Designing an antibody Fv against the U-box domain of Arabidopsis U-box protein 18

A lone tryptophan, set in a helix, is the landmark of this site on the U-box domain of U-box domain-containing protein 18 from Arabidopsis thaliana. Beside it lie two loops, each with a proline and an isoleucine, and the site extends to an acidic pair near the N-terminus.

The target sequence: LKVEDLLCPISLEIMTDPVVIETGHTYDRSSITKWFGSGNITCPITGKILTSTELVDNVSVRQVIRKHCKTNGIV

The starting Fv: VH: EVQLVESGGGLVQPGGSLRLSCAASGFRFKYVIMNWVRQAPGKGLEWVGQINNKERGGTTHYAESVKGRFTISRDDSKNSLYLQMNSLKTEDTAVYYCARKTPFSSKAFYWGQGTTVTVSS VL: DIVMTQTPLSLSVTPGQPASISCKSSQSVYNEAFGTFLNWVLQKPGQSPQRLIYEASNRDSGVPDRFSGSGSGTDFTLKISRVEAEDVGVYYCMQTLRLLTFGQGTKLEIK

Here is the predicted structure of the unmutated complex.
């Protein structure tokens, strides 16, 4: 798993709270919530119109991020 | 770390062709909009064209000065961006930069060190 | 296309004095979800262009605090509080909201 896989597609920063949306893509919660809150109901990467804006925790990615940050001294 | 490395520049005669490449690393290449930007000697910066990510159709847009002569493509499996330049003119002489952007922030904008194309008889 | 217009196109400054560069866009470069899509770039003599300011007012890493950006919507300013010899070069504003477009550049020289 490469470091670029830990970056939010919206912010391009390492995610602190990775969540999955209907299309299966993972974003940082703060970024995708801002996207939806501005009136968008689409996947930012694909442009697909979503039937739900439900956010599901990506536990496996969160664990990888936490290990990566601990190993590299990142808060 | 983010890297964009352009290659393929050189000397070519008017009417000739040249293909530029850009190797990307340090980010999810398939999720971003990729661009070519150029700077002719002693001149300002000029946008050449862009290609969207393929999940949004991979659509391209070009500056009027290059339409019909230049083609942008991408290979997401190789993290590579390409610029095919045909029917080259002396006015195409420039340093060519590969650049990344996203629709979410101007902070996402990043470009490489460039590759030099000289079109001269 | 969003046209970016810089003024002045040339600036000659005594060392230690302030400098100010204006950039005006033909359309707003603001997005309600994500803010302002305006960068400032410096190209020093013989070098590739490098970003100074992103999102109109945020200094990039390593950029001295004598550089500041301000403005919103269509009207933007880059200020250098005290010009130093190393600041010579060409300054460009650029927008990344709709395609990419650049100002004409402002050449800063020391007098």
């Amino acid at each position: 798993l490469k470091v670029e896989d830990l970056l939010c597609p919206i912010s391009l920063e390492i995610m602190t709270d990775p969540v999955v949306i209907e299309t299966g893509h993972t974003y940082d919660r703060s970024s995708i919530t801002k996207w939806f809150g501005s009136g968008n109901i689409t996947c930012p990467i694909t442009g697909k119109i979503l039937t739900s804006t439900e956010l599901v925790d990506n536990v496996s990615v969160r664990q990888v991020i936490r290990k990566h940050c601990k190993t590299n001294g990142i808060v | 770390e983010v890297q964009l490395v352009e290659s393929g520049g050189g000397l070519v005669q008017p009417g000739g062709s040249l293909r530029l490449s850009c190797a990307a690393s340090g980010f999810r290449f398939k999720y971003v909009i990729m661009n070519w930007v150029r700077q002719a000697p002693g001149k300002g910066l000029e946008w050449v064209g862009q290609i969207n990510n393929k999940e949004r159709g991979g659509t391209t847009h070009y500056a009027e000065s290059v339409k019909g002569r230049f083609t942008i493509s991408r290979d997401d499996s190789k993290n590579s961006l390409y610029l095919q330049m045909n029917s080259l003119k002396t006015e195409d002489t420039a340093v060519y930069y590969c650049a990344r952007k996203t629709p979410f922030s101007s902070k996402a904008f990043y470009w490489g060190q460039g590759t030099t194309v000289t079109v001269s008889s | 296309d969003i046209v970016m217009t810089q003024t002045p196109l040339s600036l000659s400054v005594t060392p230690g004095q302030p400098a100010s560069i204006s950039c005006k866009s033909s359309q707003s470069v603001y997005n309600e979800a994500f803010g302002t899509f305006l960068n400032w770039v410096l190209q020093k003599p013989g070098q590739s262009p490098q970003r100074l300011i992103y999102e109109a007012s945020n200094r990039d890493s390593g950029v001295p605090d004598r550089f500041s950006g301000s403005g919103s919507g269509t009207d933007f300013t880059l200020k250098i509080s005290r010009v130093e010899a190393e600041d010579v070069g060409v300054y460009y504003c650029m927008q990344t909201l709709r395609l990419l477009t650049f100002g004409q550049g402002t050449k800063l020289e020391i007098k």

Every structure and binding effect here is a computed best guess, not a measurement. Numbering runs sequentially along each chain, and antibody residues are labelled heavy or light.

In the starting model, heavy Phe104 in CDR-H3 and light Phe34 in CDR-L1 both lay against target Ile10 and Trp35. Heavy Tyr31, Asn53, Glu55 and Arg56 gathered around target Ile45, while heavy Arg28 and Lys107 formed salt bridges with target Asp5 and Glu13 respectively. Each step was made on the best design so far and judged against it.

Step 1 was heavy p.Arg28Ala + p.Ser105Asn, and my read of the prediction is a loss in affinity. In CDR-H1, heavy Arg28 had rested on target Glu4 and Asp5, whereas alanine only grazed target Glu4 and Leu7. Heavy Asn105 in CDR-H3 merely brushed target Ile10 and Ser11. New contacts formed around target Leu12, but two hydrogen bonds to the target Ile45 backbone went. Leaving the acidic pair without a positive partner may have contributed.

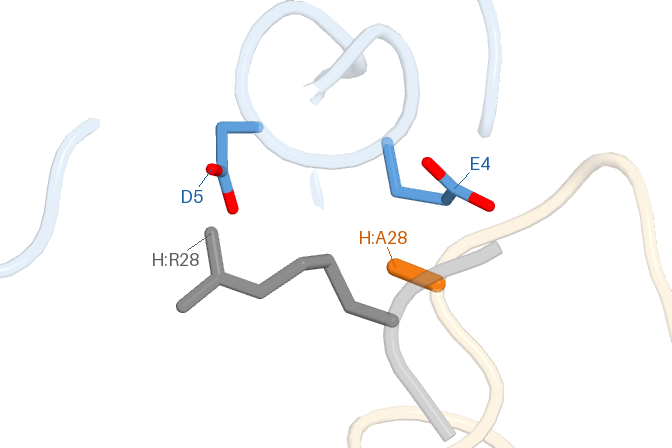
Heavy p.Arg28Ala by target Glu4 and Asp5, with the old side chain gray, the new one orange and target residues blue. Here and below, any dashes link polar atoms that lie close in one sampled model; the text counts only contacts that most of the models share.

In step 2, once heavy p.Tyr31Met was made, the binder was predicted to grip far more loosely. This CDR-H1 tyrosine had spanned target Pro9, His25 and Ile45, and with methionine the complex could not be placed reliably. As a lone mutation it is informative: a broad, rigid ring seems to bridge the two target loops in a way a flexible chain cannot.

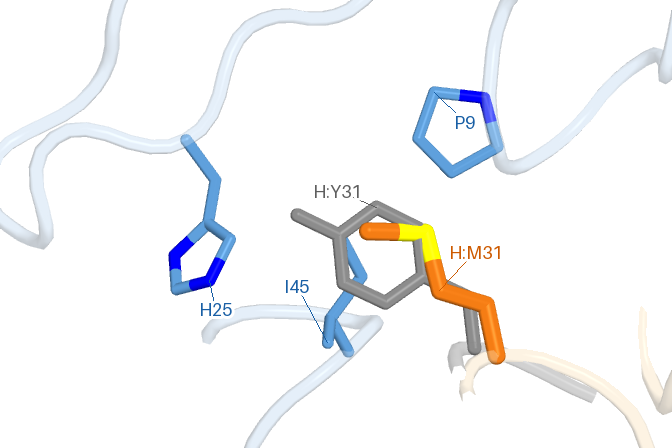
Heavy p.Tyr31Met with target Pro9, His25 and Ile45.

Under the step 3 variant, heavy p.Val32Leu + p.Ala108Pro with light p.Glu32Asn + p.Gly35Asn, the modelled interaction was strongly disfavoured. Heavy Ala108 had skimmed target Leu12, and the other three had no lasting contact. No trustworthy binding geometry emerged, so the contacts do not explain the drop, though adding a proline and removing a glycine could distort the loops.

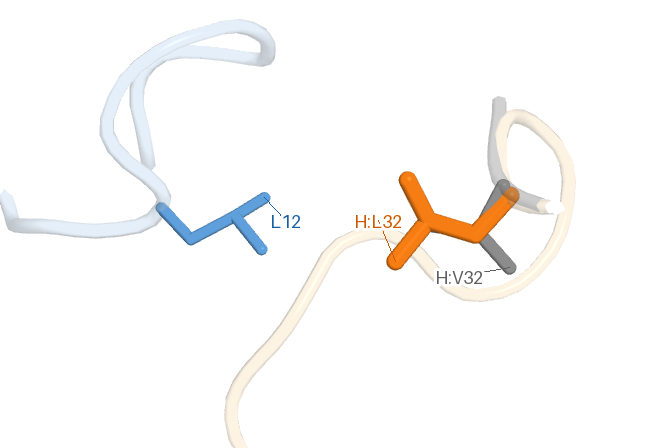
Heavy p.Val32Leu near target Leu12.

Step 4, heavy p.Arg28Ala + p.Glu55Phe + p.Ser105Asn, was likely a wash by the prediction and was not kept. In CDR-H2, heavy Phe55 gave up the glutamate's hydrogen bond to target His25 but stayed against target Ile45 and Thr46. Heavy Ala28 again lacked the salt bridge, while heavy Asn105 now bonded to the target Ile10 backbone. Only the phenylalanine separated this from step 1, so here it apparently offset that loss.

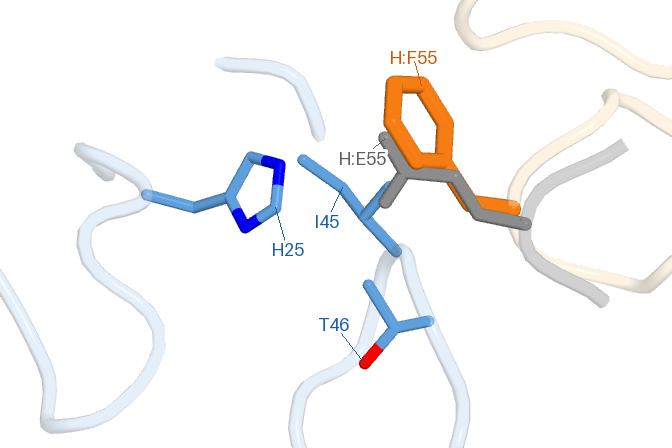
Heavy p.Glu55Phe with target His25, Ile45 and Thr46.

For step 5, heavy p.Lys101Gln with light p.Asn31His + p.Ala33Gly + p.Leu99Tyr, I read the prediction as no real difference. Light His31 came just within reach of target Ser38 and Asn40, light Gly33 stayed as marginal as the alanine, and the other two positions remained off the target. A few heavy chain contacts slipped without evident cost, and the starting design stayed in place.

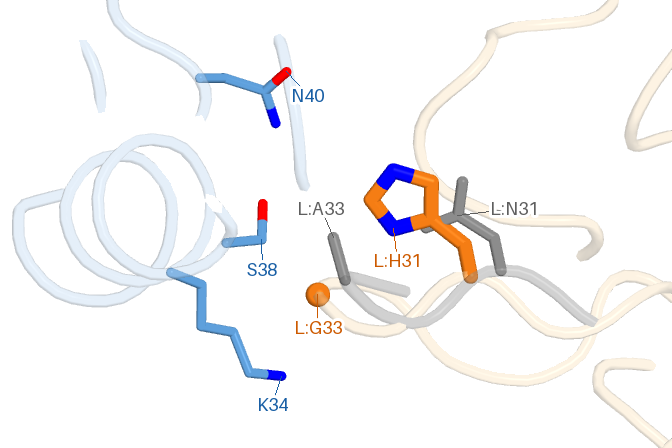
Light p.Ala33Gly and p.Asn31His near target Lys34, Ser38 and Asn40.

With heavy p.Arg56Tyr + p.Ala108Phe in step 6, the expected grip was far looser. Heavy Arg56 had hydrogen bonded to the backbone of target Pro44 and Ile45 while lying along target Ile45 and Thr46. Arginine suits exposed carbonyls, and tyrosine cannot copy its array of donors. Still, the variant had no dependable placement, and extra bulk at heavy 108, near target Leu12, could equally be responsible.

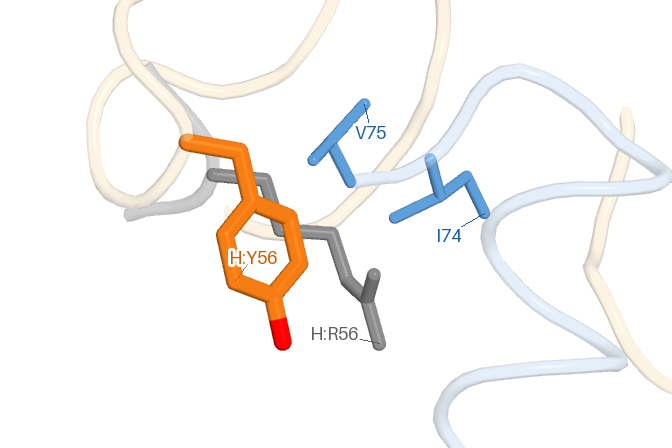
Heavy p.Arg56Tyr, with the old binder overlaid on the new pose and target Ile74 and Val75 drawn.

Under heavy p.Lys30Arg + p.Glu55Phe + p.Lys101Ser in step 7, binding was predicted to be favoured, and this became the best design so far. Heavy Phe55 traded the hydrogen bond to target His25 for packing across target His25, Ile45 and Thr46, a reasonable surface for a ring. Heavy positions 30 and 101 had no steady contact before or after. A benefit from phenylalanine would agree with step 4, but the three mutations share the credit.

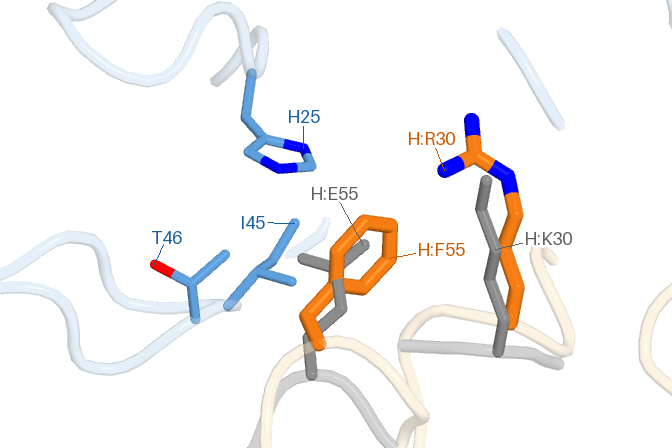
Heavy p.Glu55Phe and p.Lys30Arg with target His25, Ile45 and Thr46.

Step 8, heavy p.Arg28Leu + p.Phe55Leu + p.Arg56Gln with light p.Ala33Asp, was computed to be a large setback. Heavy Leu28 touched target Glu4 and Pro9 but could not pair with target Asp5. Heavy Leu55 kept only target Thr46, and heavy Gln56 lost the bond to the target Pro44 backbone. Light Asp33 gained hydrogen bonds to target Ser38 and Asn40, which apparently could not make up for the thinner heavy chain interface.

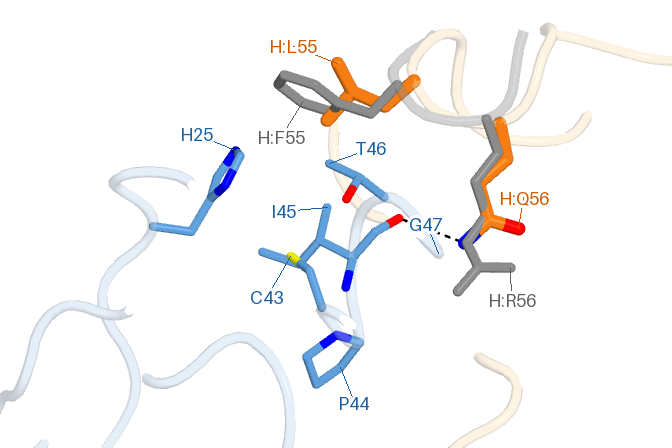
Heavy p.Arg56Gln and p.Phe55Leu with target His25 and the target loop from Cys43 to Gly47.

Step 9 was heavy p.Phe55Glu + p.Ser101Lys + p.Phe109Tyr with light p.Leu99Arg, and my read is a large loss in predicted affinity. Of the four, only heavy Phe55 had engaged the target, and the new complex was too uncertain to interpret. Two mutations simply restored starting residues, which casts some suspicion on heavy Tyr109 and light Arg99, but neither was tested alone.

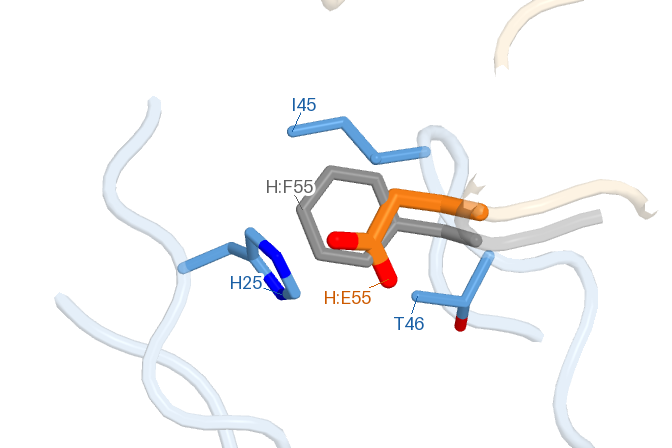
Heavy p.Phe55Glu beside target His25, Ile45 and Thr46.

Once step 10 introduced heavy p.Arg28Ala + p.Ser105Asn with light p.Asn58Ser + p.Leu99Tyr, the modelled grip was slightly tighter, and all four were carried forward. Heavy Ala28 surrendered the salt bridge to target Asp5, but heavy Arg30, acquired in step 7, took it over. Heavy Asn105 bonded to the backbone of target Ile10 and Ser11, where serine had made no stable contact. The replacement salt bridge may explain why this pair fared better than in step 1, although the light mutations, both off the target, could have mattered too.

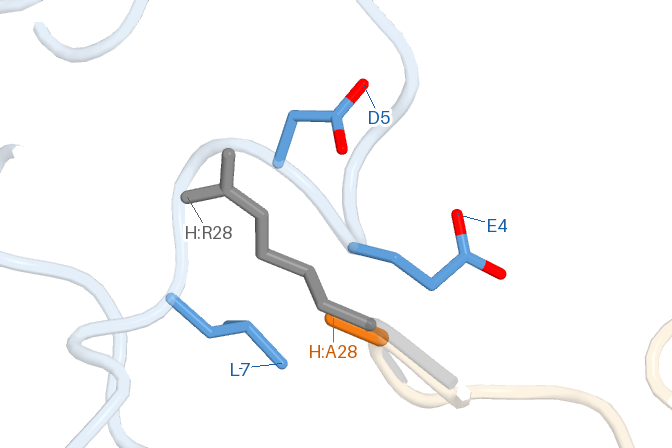
Heavy p.Arg28Ala with target Glu4, Asp5 and Leu7.

Under light p.Arg98Gly in step 11, the computed interaction was favoured, and the mutation was kept. Neither residue at this CDR-L3 position held on to the target, so contacts do not account for the gain. Removing a bulky charge may have let neighbouring loops settle, but that is conjecture.

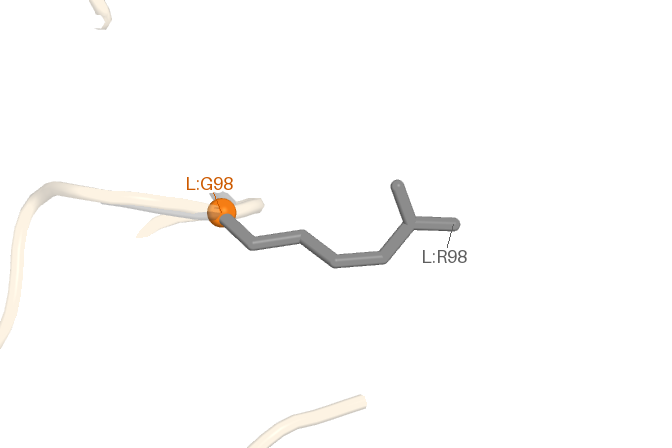
Light p.Arg98Gly, with no target residue near enough to draw.

Step 12, heavy p.Ala28Arg + p.Arg30Lys + p.Phe55Glu with light p.Ser58Thr, was a predicted setback. The salt bridge to target Asp5 moved from heavy 30 back to heavy 28, heavy Glu55 swapped packing against target His25 for a hydrogen bond, and heavy Lys107 paired with target Glu13. Light 58 stayed out of contact. More polar links thus brought no benefit, and perhaps heavy 30 is the better place from which to reach the aspartate.

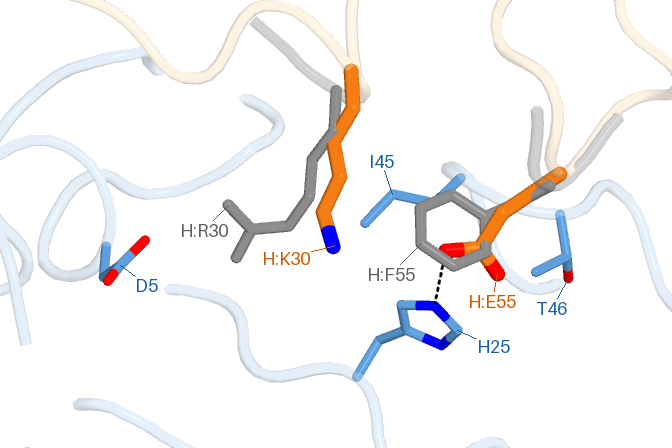
Heavy p.Phe55Glu and p.Arg30Lys with target Asp5, His25, Ile45 and Thr46.

On step 13, heavy p.Arg56Ser + p.Asn105Thr with light p.Glu32His, my read is a steep fall in modelled affinity. Heavy Ser56 and Thr105 only brushed target Ile45 and Ile10 respectively, giving up their predecessors' backbone hydrogen bonds on both target loops. Heavy Phe55 also came away from target His25 and Thr46. Light His32 gained a bond to the target Ser38 backbone, but releasing both loops at once probably outweighed it.

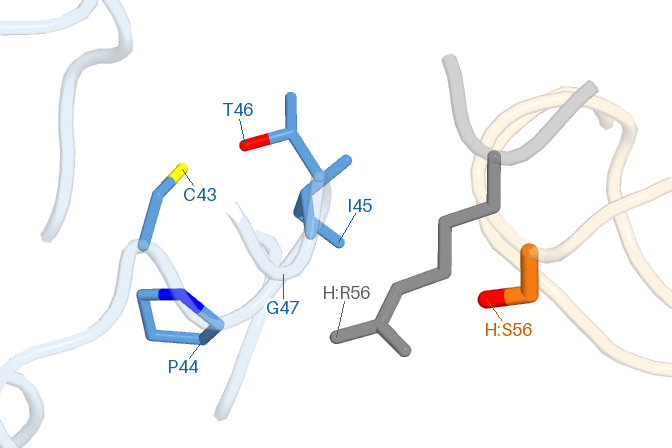
Heavy p.Arg56Ser beside the target loop from Cys43 to Gly47.

After heavy p.Phe55Glu + p.Ser106Pro in step 14, the binder was expected to grip more tightly, making this the best design so far. Heavy Glu55 hydrogen bonded to target His25 while retaining the ring's contacts with target His25, Ile45 and Thr46. Heavy Pro106, like the serine, made no steady contact, but may have stiffened CDR-H3 next to heavy Phe104 and Asn105. The two effects cannot be separated, though phenylalanine at heavy 55 was evidently dispensable.

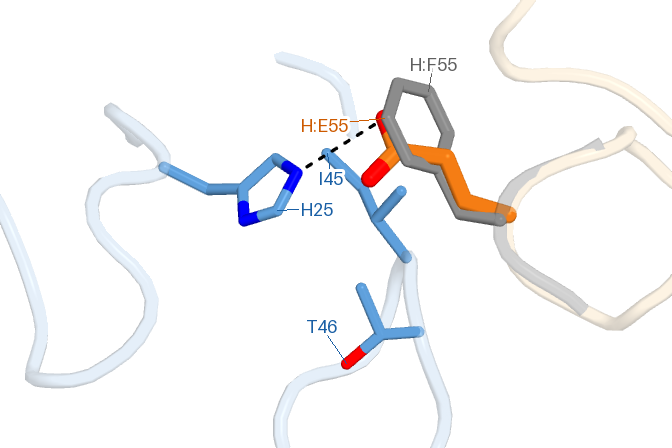
Heavy p.Phe55Glu against target His25, Ile45 and Thr46.

Under the step 15 variant, heavy p.Ala28Arg with light p.Ala33Gly, predicted binding was strongly disfavoured. Heavy Arg28 claimed target Asp5 as heavy Arg30 let go, so the second arginine added no net salt bridge. Light Ala33 had by now settled against target Trp35, its backbone bonded to target Ser38, and glycine lost both contacts. The same light mutation was tolerated in step 5, when that alanine was only marginally involved, so its value may depend on the surrounding design.

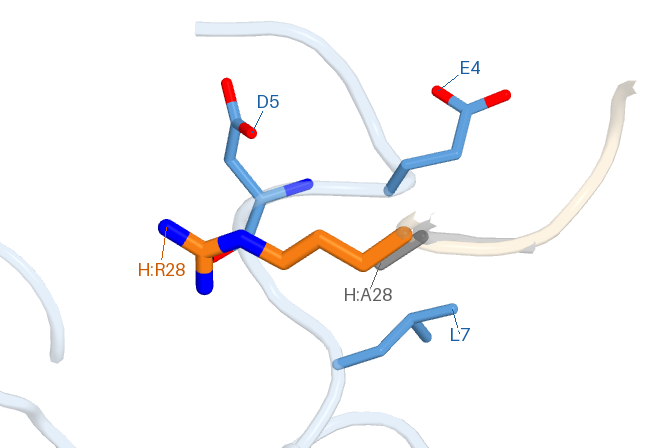
Heavy p.Ala28Arg with target Glu4, Asp5 and Leu7.

Step 16, heavy p.Phe27Tyr + p.Ala28Tyr with light p.Phe34Met, was likely a major setback, going by the prediction. Heavy Tyr27 remained peripheral, heavy Tyr28 spread from target Glu4 onto Leu7, Pro9 and Leu12, and light Met34 still met target Ile10 and Trp35. Elsewhere, heavy Glu55 lost its bond to target His25, heavy Arg56 its packing against target Ile45, and heavy Phe104 its contact with target Ile10. I suspect the gains at the edge came at the centre's expense.

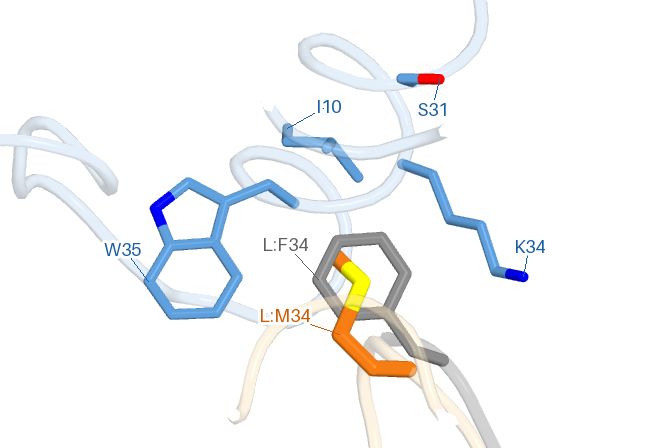
Light p.Phe34Met with target Ile10, Ser31, Lys34 and Trp35.

The overall best was the step 14 design, predicted to bind far better than the start, with a confidently modelled interface. It carried heavy p.Arg28Ala + p.Lys30Arg + p.Lys101Ser + p.Ser105Asn + p.Ser106Pro and light p.Asn58Ser + p.Arg98Gly + p.Leu99Tyr.

Its sequence: VH: EVQLVESGGGLVQPGGSLRLSCAASGFAFRYVIMNWVRQAPGKGLEWVGQINNKERGGTTHYAESVKGRFTISRDDSKNSLYLQMNSLKTEDTAVYYCARSTPFNPKAFYWGQGTTVTVSS VL: DIVMTQTPLSLSVTPGQPASISCKSSQSVYNEAFGTFLNWVLQKPGQSPQRLIYEASSRDSGVPDRFSGSGSGTDFTLKISRVEAEDVGVYYCMQTLGYLTFGQGTKLEIK

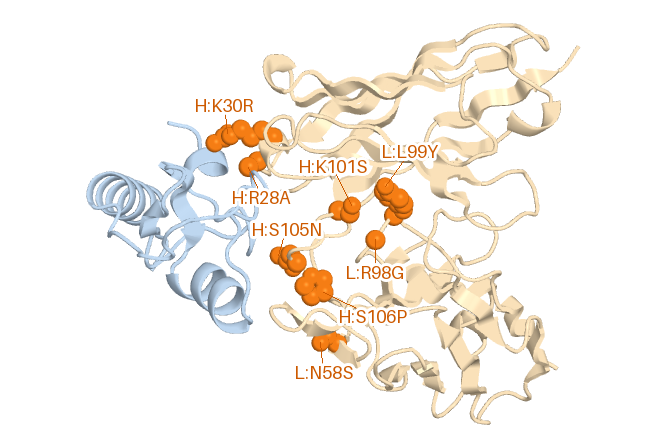
The whole final complex, with the target pale blue, the binder pale orange and side chains that differ from the start as orange spheres.

For this target, the predictions favour a hydrophobic cover over Ile10 and Trp35, supplied by heavy Phe104 and light Phe34, with light Ala33 alongside. They also favour hydrogen bonds to the backbone of both target loops, from heavy Asn105 to target Ile10 and Ser11 and from heavy Arg56 to target Pro44 and Ile45. Heavy 31 did best with its aromatic ring between target Pro9 and Ile45. Heavy 55 accepted glutamate or phenylalanine, either of which could reach target His25, Ile45 and Thr46. Target Asp5 seemed best served by one arginine at heavy 30, with a small residue at heavy 28. Away from direct contact, glycine at light 98 helped, and proline at heavy 106 may have.

The changes to avoid are methionine at heavy 31 and, on the less certain evidence of combined mutations, replacing heavy Arg56, putting bulk back at heavy 28, or trimming light Ala33 once it meets the tryptophan. New contacts at the rim did not pay in these predictions when the hold on the two central target loops weakened.